# Reshaping a minibinder against SixA

Our target was the phosphohistidine phosphatase SixA, from Halieaceae.

Target sequence: MHLTIFRHGQAGPAARDSLRELTSTGRDEVSRGVLAMREYCRSADMDLPGLVLFSDWRRTTQTADIITEALSQPRQEPCSALVPGRGVDDVCAALDQLMEAGQEGHLLLVSHQPLVSMLVDYLLGDPGRVPPLSPGGLAMLELEAPGPGCATLTRYMLPPHYEAHL

Starting minibinder: MSDRYISISTARGTARYLEAYLENPDGPASTPEDVGELILQTAELLIDQKERGELSPEKEHLFEVAERAVEKLPDPEYRRAFEEAAREYR

Predicted complex (target, then binder):
């Protein structure tokens, strides 16, 4: 199964953290990031994400909306394991249930720091293999199982350039 | 909206992340802006946890580390925002 872990785009200030929304820069970077992922999938003959799971906080919902618009309407579903404060164990339990239910192809997750970087490190089993995800950054993995060291890194792309490995 | 909480493992991981910033603010692992945003996100979650009576030693420690870390940020707006949130916590 292919797994993309996507950190929400840059968000602006608000009266409370939960009310923060993407900036214009954040929206533009998310658009570039999802287009870079699409180009990689095309060049690698890899399926695009058929399911987008997202934290239902405002900035992650906005990020997921931009992503799904670029992906020709994949299924888009909120996932409580992805909200701020959740841990790697919460995400891995959700992934395990999905894979047992027959989830295949390419899954994309939209979430927050520090969870996104902790999850990448855990699944690779190699802390320090990549730098922490910045806002709008993404990691693409080949996932064998939702366990420690059970994934391999396919691509890692950060704004502003989302280095095209084309 | 999903219930807000901080898992014990995430509380520990966040505290370590902030402690690493305190030890090396110029290090490559994070920007001051990312640390500031993480501190404010964390503060909002901890207030919700306290309101529900769901604190633990790990979460109390995380709040203390966040207080120390916010003082090291070059942008004073993070400290002002944190102090406003902290009035609800304490």
């Amino acid at each position: 199964m292919h797994l993309t872990i996507f950190r929400h785009g840059q968000a602006g200030p608000a009266a409370r953290d939960s009310l923060r929304e993407l900036t214009s820069t954040g929206r533009d970077e998310v658009s570039r990031g999802v287009l870079a992922m699409r180009e990689y999938c095309r060049s690698a003959d890899m399926d695009l994400p058929g399911l987008v799971l997202f934290s239902d906080w405002r900035r992650t919902t906005q990020t997921a909306d931009i992503i799904t618009e670029a992906l020709s309407q994949p299924r888009q579903e909120p996932c409580s394991a992805l909200v701020p404060g959740r841990g790697v164990d919460d995400v891995c339990a959700a992934l395990d249930q999905l894979m047992e239910a027959g989830q295949e192809g390419h899954l994309l997750l939209v979430s927050h720091q520090p969870l996104v970087s902790m999850l990448v490190d855990y699944l690779l089993g190699d802390p320090g293999r990549v730098p922490p995800l910045s806002p709008g950054g993404l990691a693409m993995l080949e996932l064998e199982a939702p366990g420690p060291g059970c994934a391999t890194l396919t691509r890692y792309m950060l704004p502003p350039h989302y280095e095209a490995h084309l | 909206m999903s219930d807000r909480y901080i898992s014990i493992s995430t509380a520990r991981g966040t505290a370590r992340y902030l402690e690493a910033y305190l030890e090396n603010p110029d290090g490559p692992a994070s920007t001051p802006e990312d640390v500031g945003e993480l501190i404010l996100q964390t503060a909002e979650l901890l207030i919700d946890q306290k309101e529900r009576g769901e604190l633990s030693p790990e979460k109390e420690h995380l709040f203390e580390v966040a207080e120390r870390a916010v003082e090291k940020l070059p942008d004073p707006e993070y400290r002002r925002a944190f102090e406003e949130a902290a009035r609800e916590y304490r």

Every structure and outcome here was computed, so what follows is a model's picture of the interface, with nothing measured at the bench.

## E to Y at position 37

We began in the binder's second helix with E to Y at position 37. The glutamate lay against target R20 and formed a salt bridge with it.

This replacement was predicted to weaken binding severely. The tyrosine touched target D17 and R20 and hydrogen-bonded to the backbone of A14, but the whole binder shifted. Losing the charge pair while making room for a ring probably unsettled it. The starting sequence remained our working design.

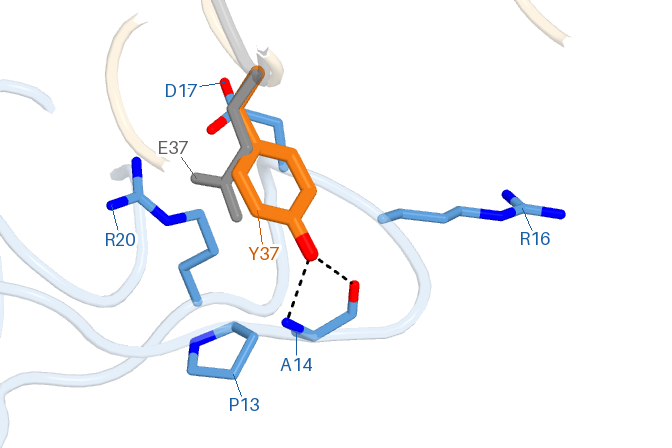
E to Y at position 37 near target P13, A14, R16, D17 and R20, with the old binder overlaid on the new pose (old side chain gray, new orange, target residues blue). Each close-up shows one of several predicted models, with close polar atoms joined by dashes; only those that persist from model to model count as bonds in the text.

## E to L at position 37, E to Q at position 88

Next came E to L at position 37, again the partner of target R20, with E to Q at position 88, in the fourth helix and without a lasting target contact.

The pair was expected to reduce affinity sharply, and we left it behind. No reliable binding arrangement emerged. The missing salt bridge is the natural suspect, although the two replacements cannot be separated.

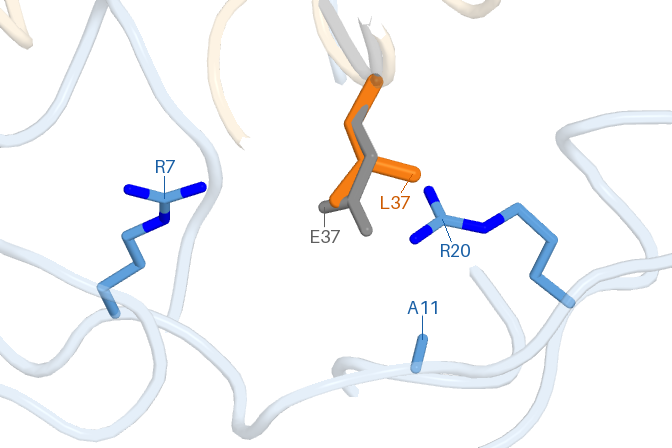
E to L at position 37, overlaid on the earlier pose, with target R7, A11 and R20.

## Q to L at position 41

Now consider Q to L at position 41, in the second helix. The glutamine rested against target D17 and P84 and hydrogen-bonded to R59 and the backbone of Q113.

The mutant was predicted to impair binding and was dropped. Leucine still touched target D17 and P84 and added W57, but could make neither hydrogen bond. Perhaps its short, branched side chain fitted too poorly to repay that loss.

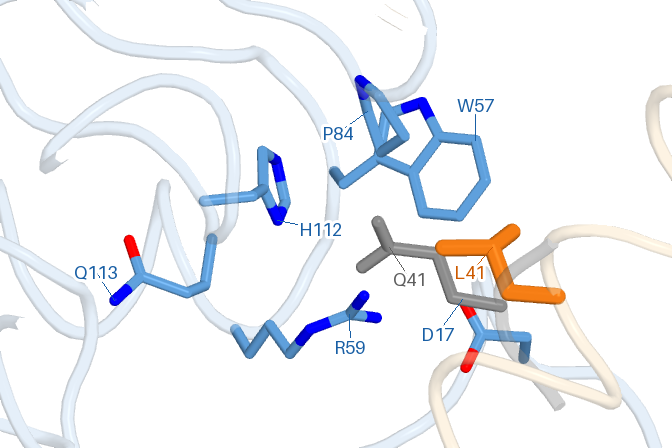
Q to L at position 41 among target D17, W57, R59, P84, H112 and Q113.

## R to E at position 4

In the binder's opening loop came R to E at position 4. The arginine hydrogen-bonded to target S18 and leaned on W57, while sitting near the similarly charged R16.

Reversing the charge was predicted to be harmful, so the arginine stayed. Glutamate only grazed target W57 and lost the bond to S18. Arginine's reach apparently counted for more than any repulsion.

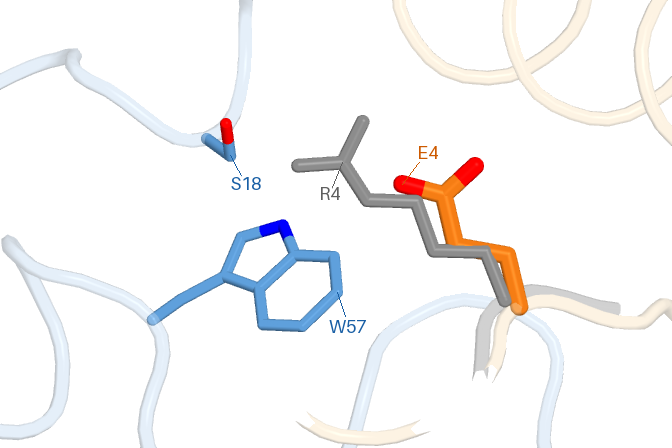
R to E at position 4 beside target S18 and W57.

## Y to D at position 5, L to I at position 45

This mutant combined Y to D at position 5 with L to I at position 45. The loop tyrosine lay along target R86 and hydrogen-bonded to R86 and D90, while the leucine, in the second helix, touched target P84.

Together they were predicted to weaken binding greatly and were discarded. Aspartate merely brushed target G85 and R86. Isoleucine still met P84, but binder Q41 lost its hydrogen bonds. Either disturbance could have contributed.

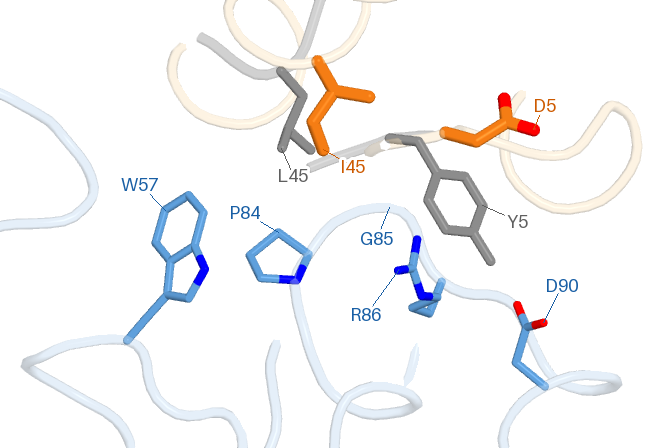
Y to D at position 5 and L to I at position 45, with target W57, P84, G85, R86 and D90.

## E to D at position 44, L to R at position 45

Two neighbors changed next: E to D at position 44 and L to R at position 45. The glutamate paired with target R16 and, despite their shared charge, touched D17 and hydrogen-bonded to its backbone. The leucine covered target P84.

A large drop in affinity was expected, and neither was kept. The model found no convincing placement for the binder. Aspartate may have been too short, or arginine ill suited to a nonpolar proline ring.

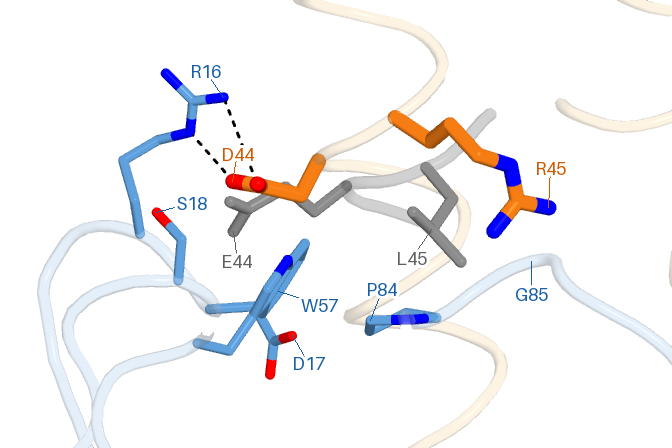
E to D at position 44 and L to R at position 45, with target R16, D17, S18, W57, P84 and G85.

## D to S at position 34, L to M at position 45

Here D to S at position 34 accompanied L to M at position 45, the contact with target P84. The aspartate, also in the second helix, formed a salt bridge with target R7 and touched P135.

This combination was predicted to impair binding and was set aside. Serine offered target R7 only a hydrogen bond, methionine still reached P84, and binder R4 let go of target S18 and W57. The lost charge pair is a plausible cause, though it was not tested alone.

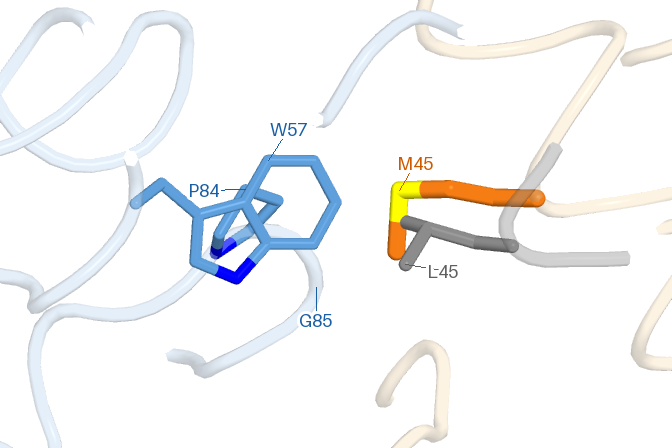
L to M at position 45 near target W57, P84 and G85.

## L to F at position 40

What about L to F at position 40? This second-helix leucine had no consistent contact with the target.

The replacement was predicted to be very harmful, and we kept leucine. The complex had no dependable arrangement. Contacts do not explain this, though a bulky ring might have disturbed the binder's own packing.

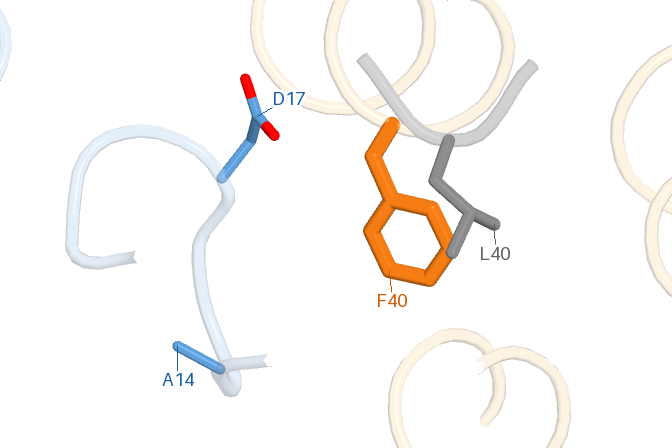
L to F at position 40 near target A14 and D17.

## Y to F at position 5, I to F at position 6

Back in the loop, we had Y to F at position 5 and I to F at position 6. The tyrosine engaged target R86 and D90, while the isoleucine just skimmed G85.

The mutant was expected to reduce affinity substantially and went no further. The binder sat differently, with its F5 against target S117, M118 and P132 and its F6 grazing M118. The missing hydroxyl or the added ring may have drawn the loop away.

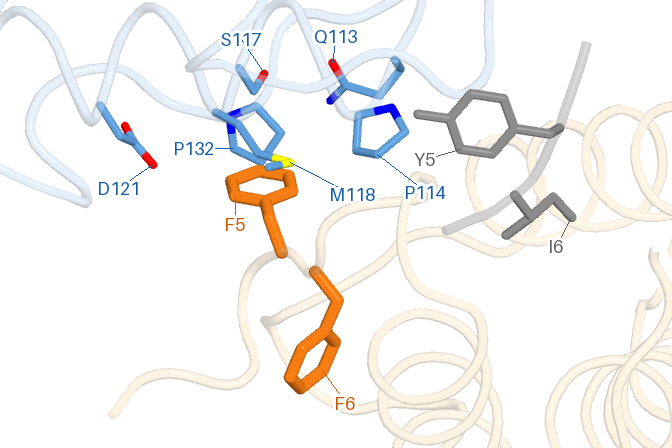
Y to F at position 5 and I to F at position 6, with the old binder overlaid on the new pose, near target Q113, P114, S117, M118, D121 and P132.

## E to H at position 88

Then came E to H at position 88, the fourth-helix site that held no steady contact with SixA.

This was predicted to be harmless but brought no gain, so the working design stood. Histidine did not engage the target either, which probably explains the indifference.

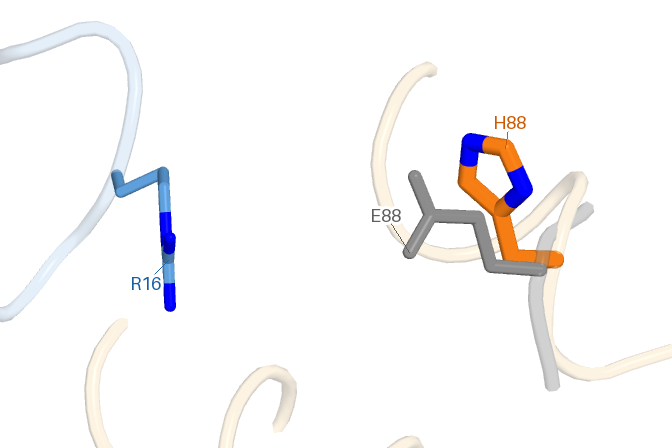
E to H at position 88, shown with target R16.

## Y to Q at position 5, I to T at position 6

Another loop mutant carried Y to Q at position 5 and I to T at position 6. Again, the original residues lay by target R86 and D90 and, lightly, G85.

Binding was predicted to weaken markedly, and both were dropped. No trustworthy pose was found. Glutamine can hydrogen-bond but lacks tyrosine's flat ring, which may have mattered, as may the change next door.

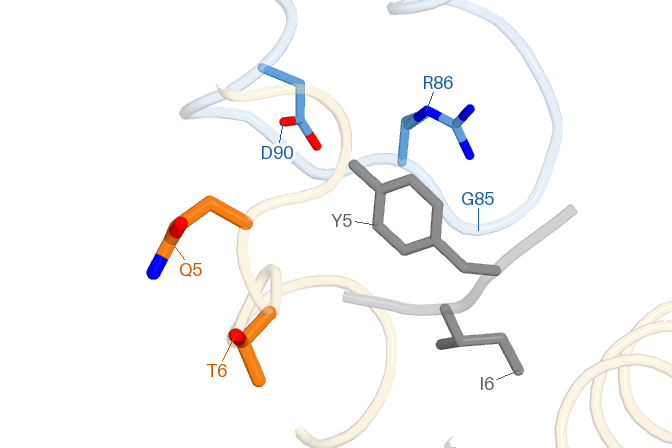
Y to Q at position 5 and I to T at position 6, overlaid on the earlier pose, with target G85, R86 and D90.

## E to K at position 44

Now take E to K at position 44, where glutamate met target R16 and D17.

The reversal was predicted to impair binding badly and was rejected. Lysine made no lasting contact, and binder R4 lost target S18 and W57. A positive side chain probably suffered beside target R16, and it could not accept a hydrogen bond from the backbone.

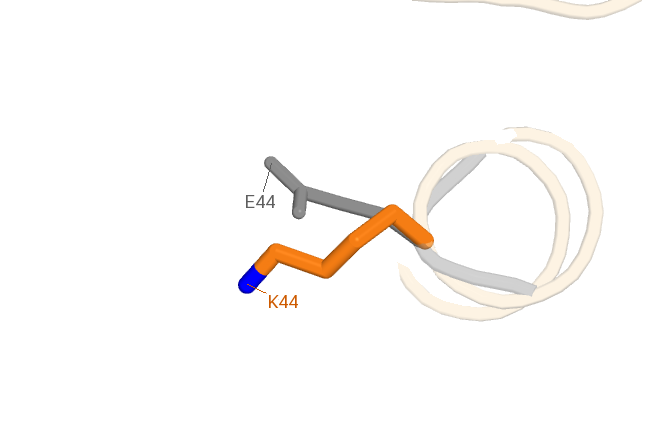
E to K at position 44, with the old binder overlaid on the new pose and no target residue close enough to draw.

## I to D at position 6, E to T at position 37

This mutant joined I to D at position 6, which skimmed target G85, with E to T at position 37, the partner of target R20.

The pair was expected to reduce affinity heavily and was not retained. The binder had no credible placement. The loop replacement may share the blame, but every mutant lacking glutamate at position 37 had now fared poorly.

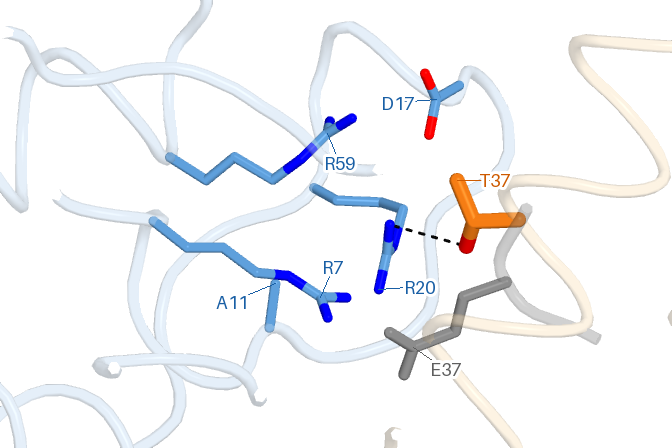
E to T at position 37 with target R7, A11, D17, R20 and R59.

## L to G at position 45

With L to G at position 45, the side chain resting on target P84 was removed altogether.

This was predicted to be strongly harmful, so leucine stayed. The model could not place the binder with confidence. Glycine leaves the proline uncovered and tends to loosen helices, and both effects may have played a part.

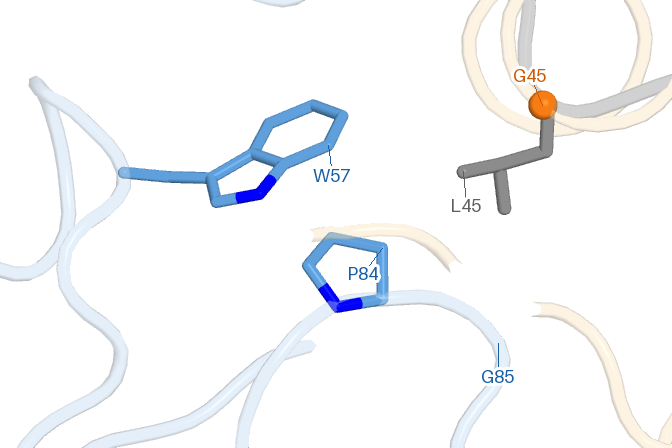
L to G at position 45, overlaid on the earlier pose, with target W57, P84 and G85.

## T to F at position 10, Q to M at position 41

Next were T to F at position 10 and Q to M at position 41. The threonine, in the first helix, touched target G85 and hydrogen-bonded to the backbone of R86. The glutamine touched target D17 and P84 and bonded to R59 and Q113.

This mutant was predicted to improve binding and became the working design. Phenylalanine lay on target G85 and R86, and methionine on D17 and P84, both without the old hydrogen bonds. Target D90 also traded binder Y5 for S7 as its partner. A broad ring and a flexible chain may have fitted well enough to compensate, but neither can take the credit alone.

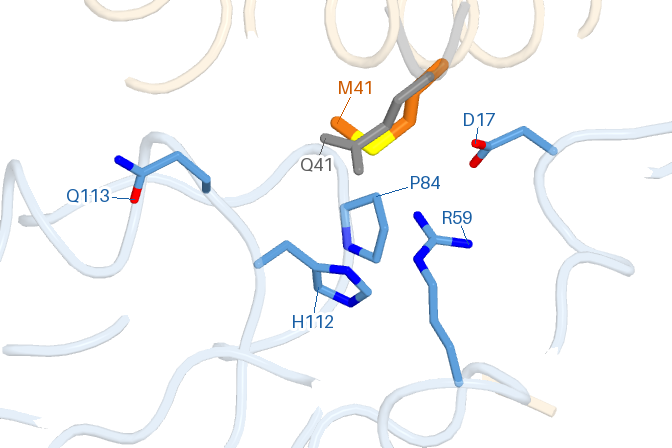
Q to M at position 41 among target D17, R59, P84, H112 and Q113.

## I to D at position 8

On that background came I to D at position 8, a first-helix residue with no stable target contact.

The replacement was expected to enhance affinity and joined the working design. Aspartate made no steady contact either, but binder S9 now nestled against target G87, exchanging its hydrogen bond to the D89 side chain for bonds to the backbone of V88 and D89. Aspartate often stabilizes the start of a helix, so it may have helped position its neighbor.

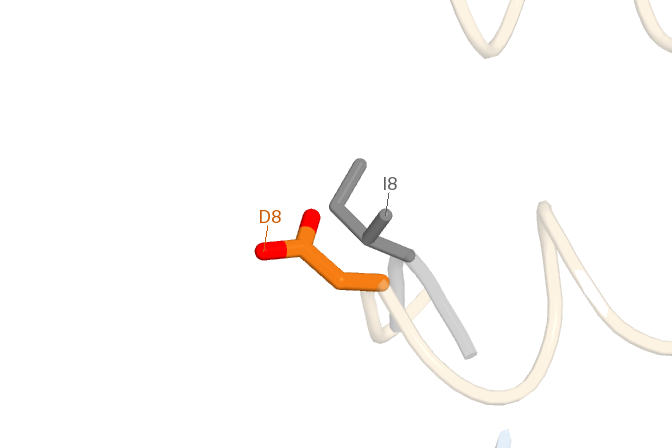
I to D at position 8, with no target residue close enough to draw.

## R to K at position 12

In the same helix we had R to K at position 12, where arginine formed a salt bridge with target D89.

Predicted binding was essentially unchanged, and arginine was retained. Lysine did not hold the contact, which suggests that this bridge contributed little.

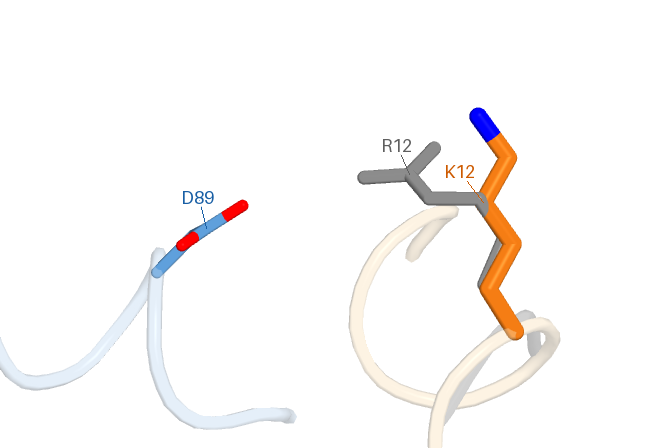
R to K at position 12 beside target D89.

## What SixA wants from a binder

The best design carried I to D at position 8, T to F at position 10 and Q to M at position 41. It was predicted to bind far better than the starting minibinder, with a confidently modelled interface.

Final sequence: MSDRYISDSFARGTARYLEAYLENPDGPASTPEDVGELILMTAELLIDQKERGELSPEKEHLFEVAERAVEKLPDPEYRRAFEEAAREYR

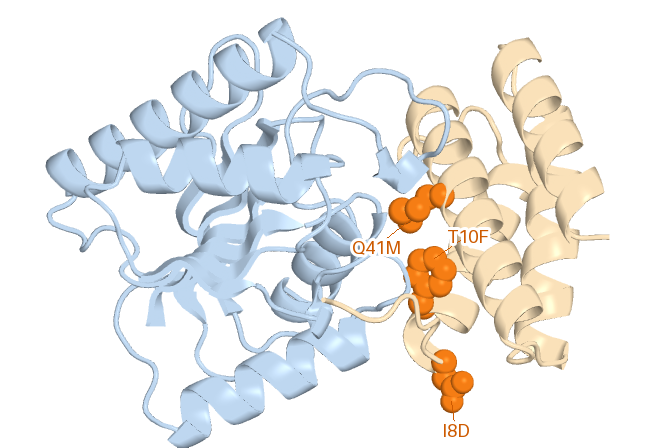
The final complex, with the target pale blue, the binder pale orange and the side chains changed from the start as orange spheres.

So what did the predictions favor? Along the binder's second helix, they favored acidic residues facing the target's arginines: D34 at R7, E37 at R20 and E44 by R16, where it also hydrogen-bonded to target D17 and S18. Around target P84 they favored nonpolar packing from binder L45 and M41, although methionine was only tested together with F10.

Along the target's stretch from G85 to D90, they favored aromatic side chains at binder positions 5 and 10, specifically tyrosine and phenylalanine, and small hydrogen-bonding serines at 7 and 9, with aspartate between them. Binder R4 supplied the reach to target S18, while positions 12 and 88 each tolerated the one replacement tested alone there.

The predictions argued against reversing the charge at binder position 4 or 44, giving up the glutamate at 37, and placing phenylalanine at 40, leucine at 41 or glycine at 45. Every mutant that replaced binder Y5 also fared poorly, though always alongside a second replacement.